Interviewer: How does a small protein grip a site that combines a strand's backbone hydrogen-bonding groups, oily side chains and scattered charges? That is the problem posed by the histidine kinase-, DNA gyrase B-, and HSP90-like ATPase from Clostridium polyendosporum.

The target sequence is: MQGTFFTQHLNDDIVSVVENIVLSVADYVESKGISITFDIEIEEKVMAFDLDAMERIILNLLSNSIKFTSSGGSIEVNIYNKVNSIVIIEFSDIYN

The starting design, a 63-residue minibinder, is: MKKRYYKNSDDGHIDMMIEVEEDEDGEEARIDIYFFDDDGNVILIIRAIVRDNIEEFVEELLQ

Modelled complex:
Amino acid sequence: MQGTFFTQHLNDDIVSVVENIVLSVADYVESKGISITFDIEIEEKVMAFDLDAMERIILNLLSNSIKFTSSGGSIEVNIYNKVNSIVIIEFSDIYN
Amino acid sequence: MKKRYYKNSDDGHIDMMIEVEEDEDGEEARIDIYFFDDDGNVILIIRAIVRDNIEEFVEELLQ
Repeated sequence: MQGTFFTQHLNDDIVSVVENIVLSVADYVESKGISITFDIEIEEKVMAFDLDAMERIILNLLSNSIKFTSSGGSIEVNIYNKVNSIVIIEFSDIYN
Repeated sequence: MKKRYYKNSDDGHIDMMIEVEEDEDGEEARIDIYFFDDDGNVILIIRAIVRDNIEEFVEELLQ
């Protein structure tokens, strides 16, 4: 299924982009009684991607996690390298 | 069983591939989103567990 909006792939630091998106919702998440934390193992990684599309994907994932994490629970965002320099961003949620 | 969904860029290259593995009841899925460079190499994987309305969620990611 193809999107109809204009796509731009620009070089940017994916680690900073994810951090900024999560920080932008952190107050909202914490207002729901949910802890949100990072575990970042790499300082930066520049790659080409569509920023608007990436923001939409990450926000949709966060929205789902917030919807299904109870007050007192937590969301953890892990960013690390896998073998051959592939970056992994993992969203985990833990309930109480 | 794993299902795969592809999103191509406007120039026909594979931009993104989503692997979805649902549990038995279809209420929860492990989702892996693969991103590719211009040469077709995987450069980024986003991993998450998604709950409820999985098909609708995947459709939103593919838009």

Designer: The structures and their effects on binding all come from computed models, with nothing measured. At the start, the binder's fourth strand pairs with the backbone of target V87, I89 and F91, while its helix lies against target I57, N60 and L61. Each trial places several mutations in the current lead, the best binder so far.

Interviewer: What happens with D15→S + M16→K + L44→I + D52→N?

Designer: The prediction is essentially unchanged, so the starting design stays. On the fourth strand, isoleucine 44 keeps target I14, M47 and M54 but trades V87 and I89 for F49. Lysine 16 gives up target I57 for a salt bridge to D50, serine 15 loses the hydrogen bond to target H9, and asparagine 52 still meets target F68. These exchanges may cancel.

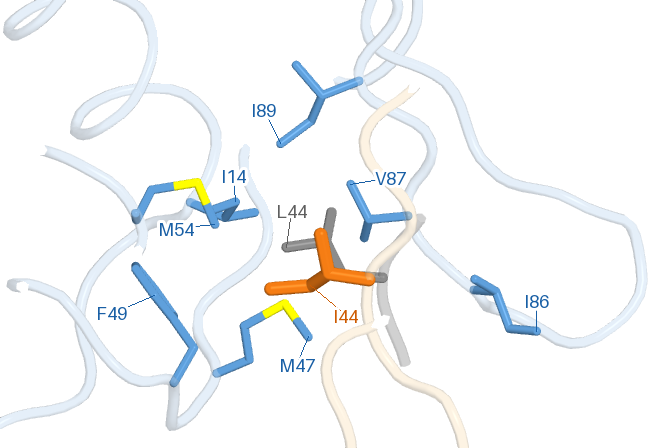
Binder L44→I, with the old side chain gray, the new one orange, and target residues including I14, M47, F49 and M54 blue. The close-ups each come from a single predicted structure, whose polar contacts are dashed; a bond that most other predictions lack is treated as absent in the text.

Interviewer: And D15→E + I33→M + I46→V + F57→Y?

Designer: That is a predicted loss. Tyrosine 57, on the binder helix, adds hydrogen bonds to the backbone of target N60 and L61, and methionine 33 reaches target I57. However, glutamate 15 only grazes target H9, and binder L44 loses target I14. Valine 46 still meets target I89 and F91, though it may fill that space less well.

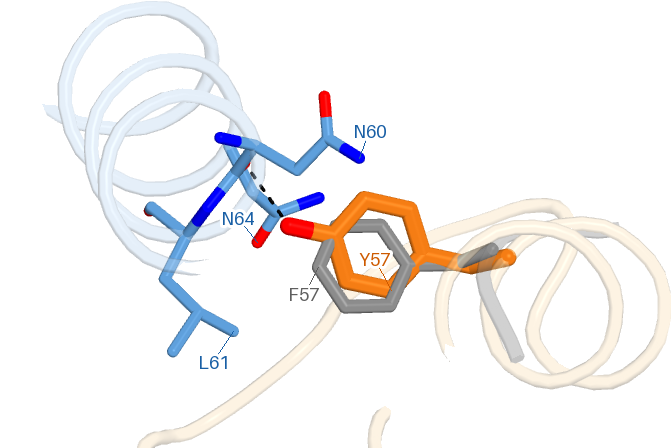
Binder F57→Y beside target N60, L61 and N64.

Interviewer: How does D15→N + V42→I + V50→R + F57→M fare?

Designer: It comes out behind in the prediction. Arginine 50, on the fourth strand, hydrogen-bonds to target N60, and isoleucine 42 keeps target I86. But methionine 57 hardly reaches target N60 and L61, where the phenyl ring rested, and asparagine 15 lets go of target H9. The new polar contacts may not repay those losses.

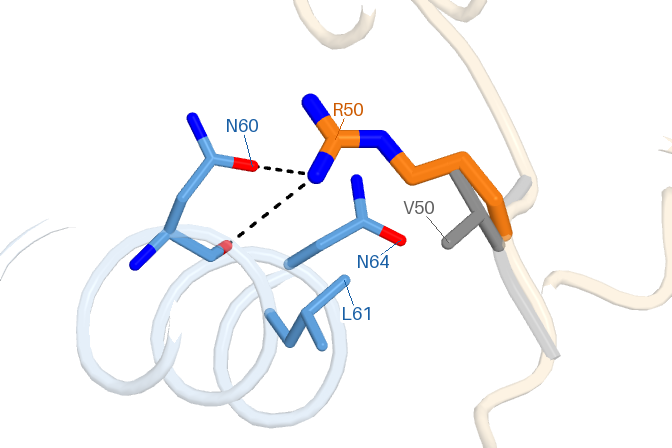
Binder V50→R with target N60, L61 and N64.

Interviewer: What about F35→A + V42→Y + R47→H + Q63→I?

Designer: The set is predicted to destabilize the complex. Alanine 35, on the third strand, is too short to cover target M54 and I57. Histidine 47 loses contact with target I88 and E90 and the backbone bond to F91, while binder I43 unpairs from target V87. Tyrosine 42 also leaves target I86. The strand pairing seems to fray at both ends.

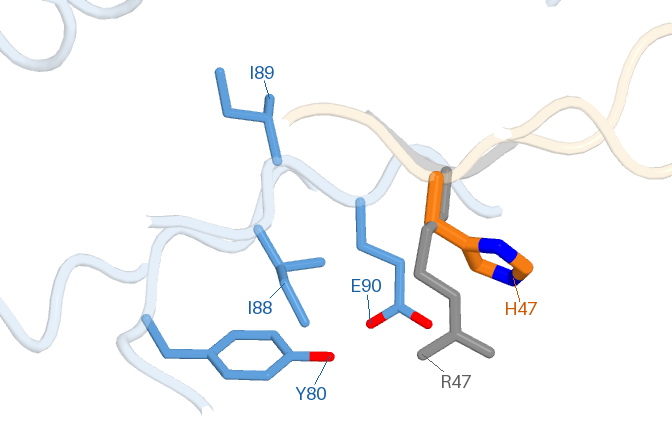
Binder R47→H near target Y80, I88, I89 and E90.

Interviewer: Take R47→L + A48→V + F57→S + L62→T.

Designer: The predicted loss is large. Leucine 47 preserves the arginine's contacts, and valine 48 gains target L61 and F91. Serine 57, though, abandons target N60 and L61, and binder I43 and L44 lose target M47 and I14, respectively. Threonine 62 has no stable contact, like the leucine before it. The contacts alone do not explain so large a drop.

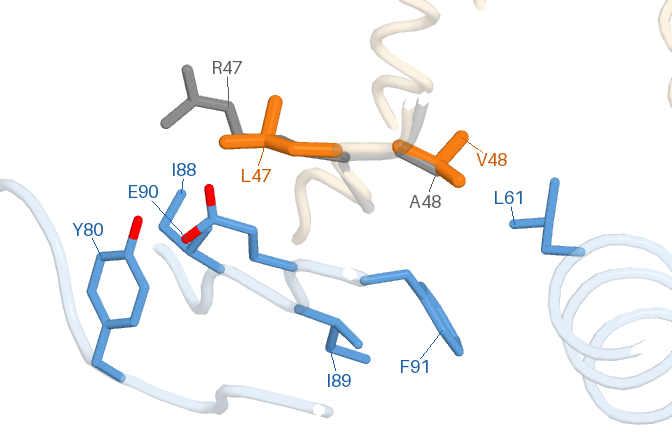
Binder R47→L + A48→V among target L61, I88, E90 and F91.

Interviewer: What does S9→T + L44→E + L62→N do?

Designer: It falls behind in the prediction. Glutamate 44 stays against target I14, M54 and I89 but loses M47 and V87. Burying a carboxylate among oily groups strips away its water, which is a plausible cost. Binder positions 9 and 62 have no lasting target contact, though they could affect the fold.

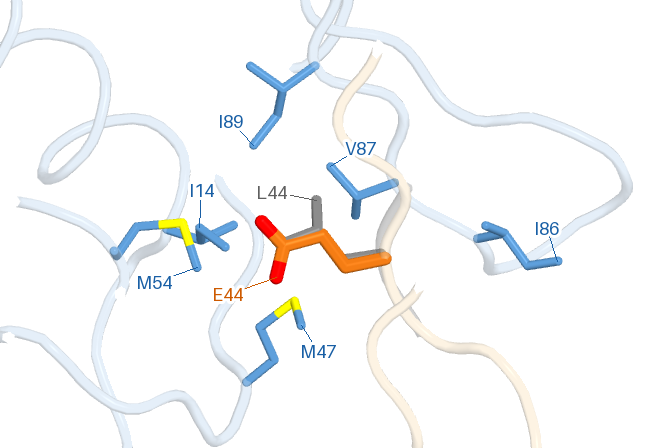
Binder L44→E amid target I14, M47, M54, V87 and I89.

Interviewer: And N8→Q + F35→W + F57→T?

Designer: It is roughly level in the prediction, leaving the starting design as the current lead. Tryptophan 35 retains target M54 and I57 and extends to F49, while threonine 57 withdraws from target N60 and L61. Binder position 8 stays off the interface. The broader ring may offset the lost helix contact.

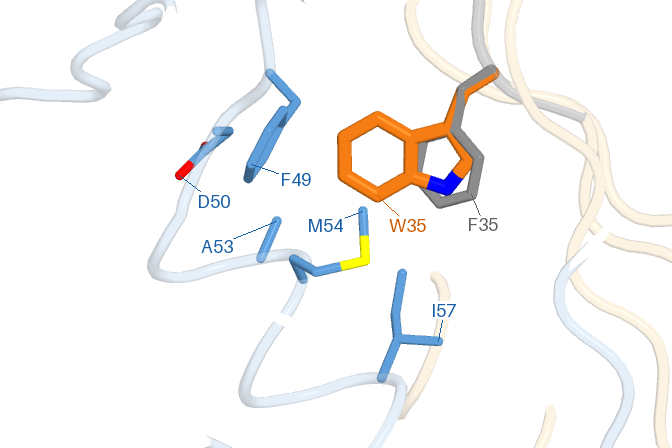
Binder F35→W beside target F49, M54 and I57.

Interviewer: Where does I49→T + F57→L + L61→I land?

Designer: It comes out ahead in the prediction and becomes the current lead. On the binder helix, isoleucine 61 keeps target I57 and adds a backbone hydrogen bond to R56. Leucine 57 holds target N60 but releases target L61, which binder A48 now meets. Threonine 49 remains peripheral. The helix may sit more comfortably, but no mutation is isolated, and the A48 contact also appears in losing trials.

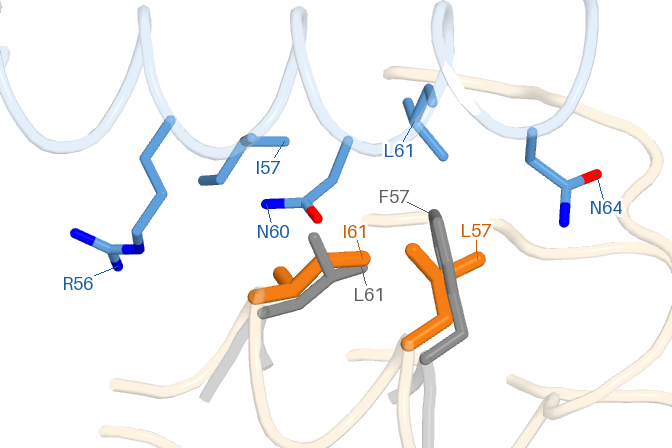
Binder L61→I + F57→L with target R56, I57, N60 and L61.

Interviewer: From that lead, what about G26→P + Y34→F + Q63→R?

Designer: A predicted loss. The terminal arginine lies against target R56, which glutamine only brushed, bringing positive charges together. Binder positions 26 and 34 make no stable target contact, yet binder L44 loses target I14. Either repulsion or an indirect change in shape could contribute.

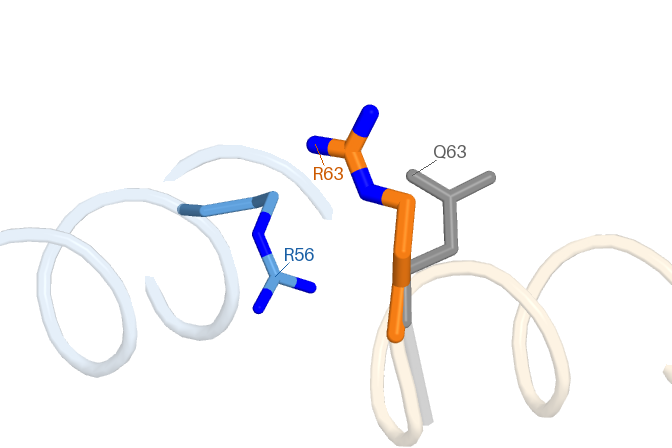
Binder Q63→R next to target R56.

Interviewer: How about F35→V + L44→I + E60→K + I61→P?

Designer: This is predicted to destabilize the complex greatly. Valine 35 loses most of the ring's contact with target M54 and I57. Isoleucine 44 gains target F49 but drops M54, V87 and I89. Binder positions 60 and 61 both lose their backbone bonds to target R56, and proline may distort the helix. A new salt bridge from binder K7 to target D50 does not rescue the set.

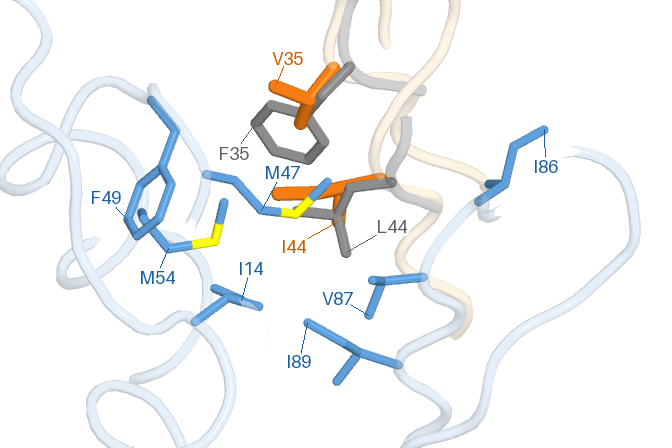
Binder L44→I + F35→V among target I14, M47, F49 and M54.

Interviewer: What comes of K7→P + M16→L + E60→D + I61→T?

Designer: It comes out behind in the prediction. Proline removes binder K7's charge from beside target R56, but suits a strand poorly. Leucine 16 scarcely reaches target I57, and threonine 61 loses the backbone bond to target R56, although aspartate 60 keeps its own. Thinner packing and a less stable fold are both possible causes.

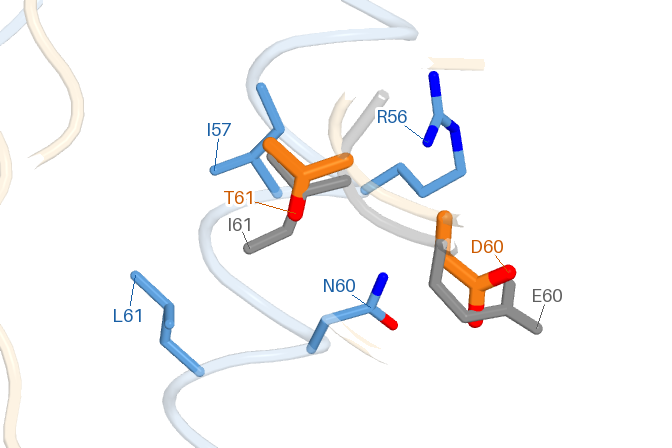
Binder I61→T + E60→D near target R56, I57 and N60.

Interviewer: And K7→L + I46→R + A48→H + E60→Q?

Designer: That brings a large predicted loss, and the binder shifts position. Binder I46 had its side chain against target I89 and F91, whereas arginine pairs with their backbone. Histidine 48 pairs with target F91 and D93, and binder I43 unpairs from target V87. The strand appears to slip out of register, perhaps to keep the arginine's charge out of an oily site.

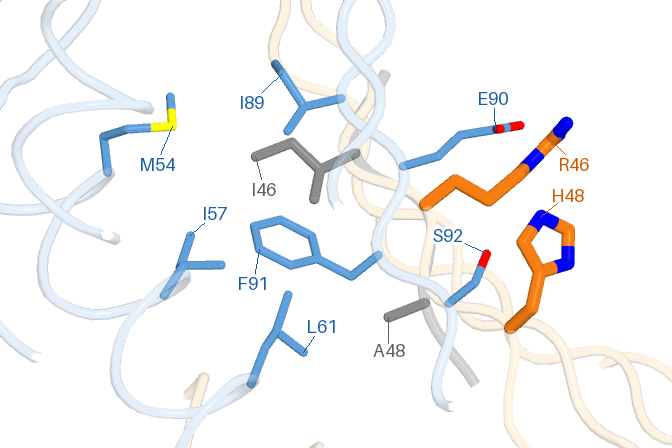
Binder I46→R + A48→H with target L61, I89, E90 and F91.

Interviewer: What is the result for K7→L + V42→L + L44→E?

Designer: It is predicted to destabilize the complex. Leucine 7 removes a like-charge pairing with target R56, and leucine 42 keeps target I86, but glutamate 44 loses target I14 and V87. This glutamate has now lost alongside different mutations, supporting the inference that the pocket disfavors charge.

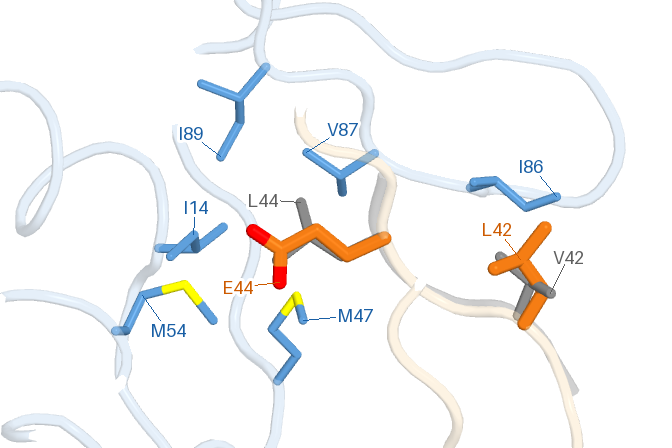
Binder L44→E + V42→L beside target I14, M47, I86 and V87.

Interviewer: Consider I43→F + I45→F + R47→E + A48→L.

Designer: It falls far behind in the prediction, with the binder displaced. The backbone bonds survive, but phenylalanine 45 loses target I86, and glutamate 47 loses target I88 while placing negative charge beside E90. Leucine 48 does gain target F91. Extra bulk and repulsion along the fourth strand may together force the move.

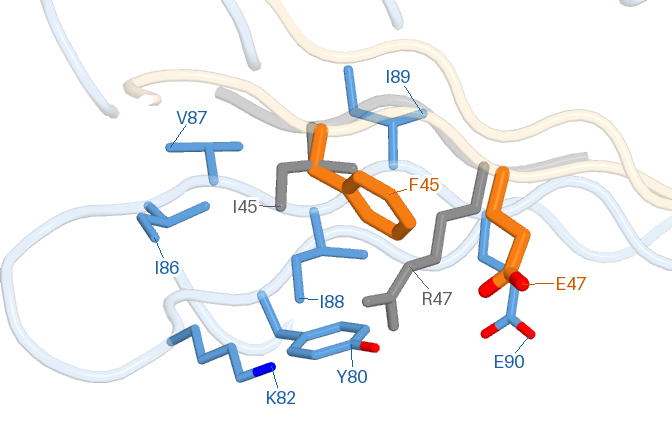
Binder R47→E + I45→F near target K82, I86, I88 and E90.

Interviewer: What about I43→T + L44→W + Q63→W?

Designer: The outcome is a predicted loss. Tryptophan 44 keeps all the leucine's partners and adds target F49, while tryptophan 63 only skims target R56. But threonine 43 loses target M47, and binder F35 and I46 lose target M54 and I89, respectively. The bulky ring at 44 may push its neighbors away.

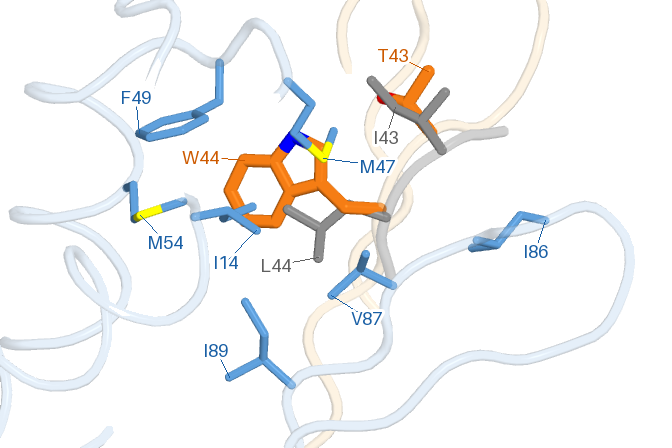
Binder L44→W + I43→T among target M47, F49, M54 and I89.

Interviewer: How does V42→W + L44→S + E60→D compare?

Designer: It is predicted to destabilize the complex sharply. Small, polar serine 44 hardly reaches the target pocket that leucine filled, and binder R51 loses its salt bridge to target D93. Tryptophan 42 and aspartate 60 preserve the earlier contacts, so the emptied pocket is the likeliest cause.

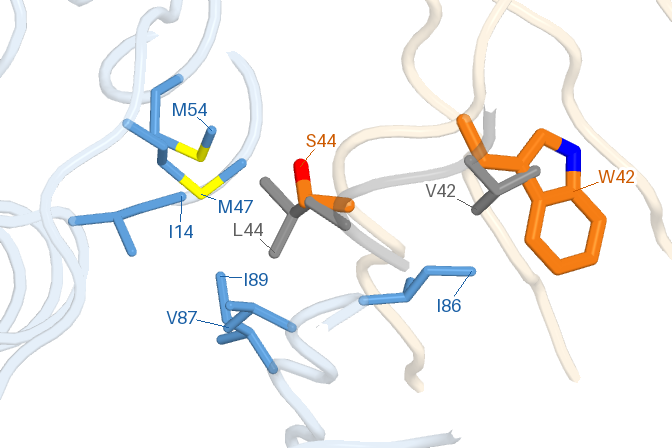
Binder L44→S + V42→W with target I14, M47, I86 and V87.

Interviewer: And L44→K + R47→M + E60→Y?

Designer: That comes out behind in the prediction. Methionine 47 maintains the strand contacts without a charge near target K82, and tyrosine 60 adds packing against target R56 and N60. Lysine 44, however, retains only target M47 and M54. Positive charge seems to suit this pocket poorly too.

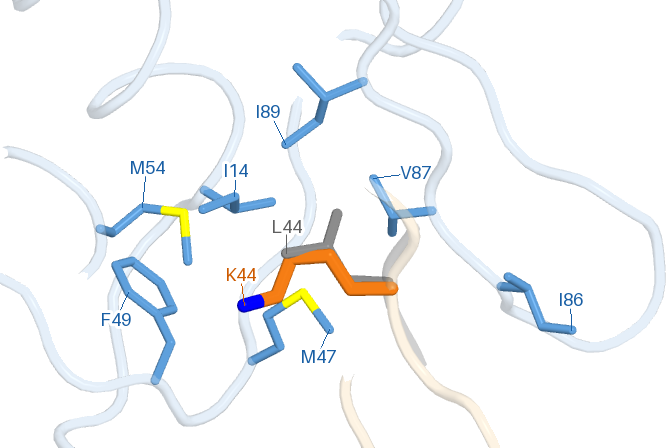
Binder L44→K amid target I14, M47, M54, V87 and I89.

Interviewer: What happens with R4→Y + S9→N + L57→M + Q63→R?

Designer: It gives a predicted gain and becomes the current lead. Flexible methionine 57 spans target N60, L61 and N64, where leucine met only N60. Arginine 63 rests against target R56 despite their like charges, and binder positions 4 and 9 stay off the interface. The wider helix contact may help, but methionine 57 and arginine 63 each appeared in a losing trial, so any benefit probably depends on context.

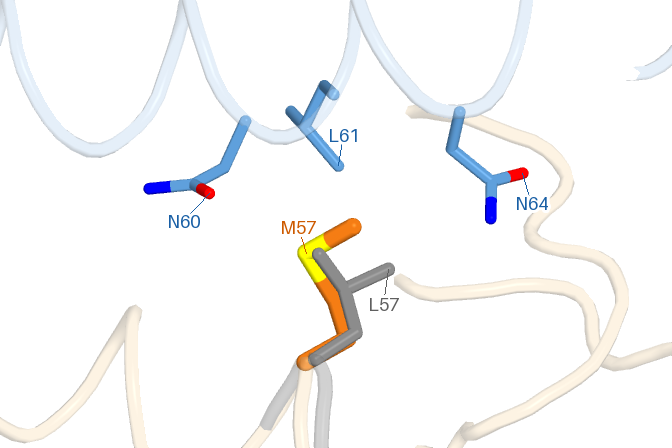
Binder L57→M beside target N60, L61 and N64.

Interviewer: Which design is best overall?

Designer: That one, which is ahead of the start in the prediction and carries R4→Y + S9→N + I49→T + F57→M + L61→I + Q63→R.

Its sequence is: MKKYYYKNNDDGHIDMMIEVEEDEDGEEARIDIYFFDDDGNVILIIRATVRDNIEEMVEEILR

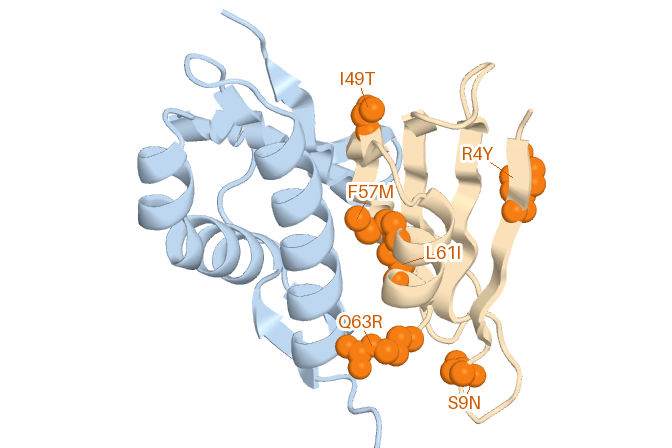
The whole final complex, with the target pale blue, the binder pale orange, and side chains that differ from the start as orange spheres.

Interviewer: So what does this target want from a binder?

Designer: The predictions favor a strand held in register, with binder I43, I45 and R47 paired to the backbone of target V87, I89 and F91. Around it they favor hydrophobic side chains: a medium-sized one such as leucine at 44 for the pocket around target I14, M47 and M54, isoleucine at 46, and an aromatic ring at 35 over target M54 and I57. Binder R51 adds a salt bridge to target D93. On the helix, the best combination has methionine 57 along target N60, L61 and N64, with isoleucine 61 against target I57.

The predictions disfavor sets that put charge at binder 44 or 46, shrink 35 or 44, crowd the pairing strand, place an acid beside target E90, or introduce proline into a strand or helix. Because the mutations always come in groups, each of these preferences remains an inference.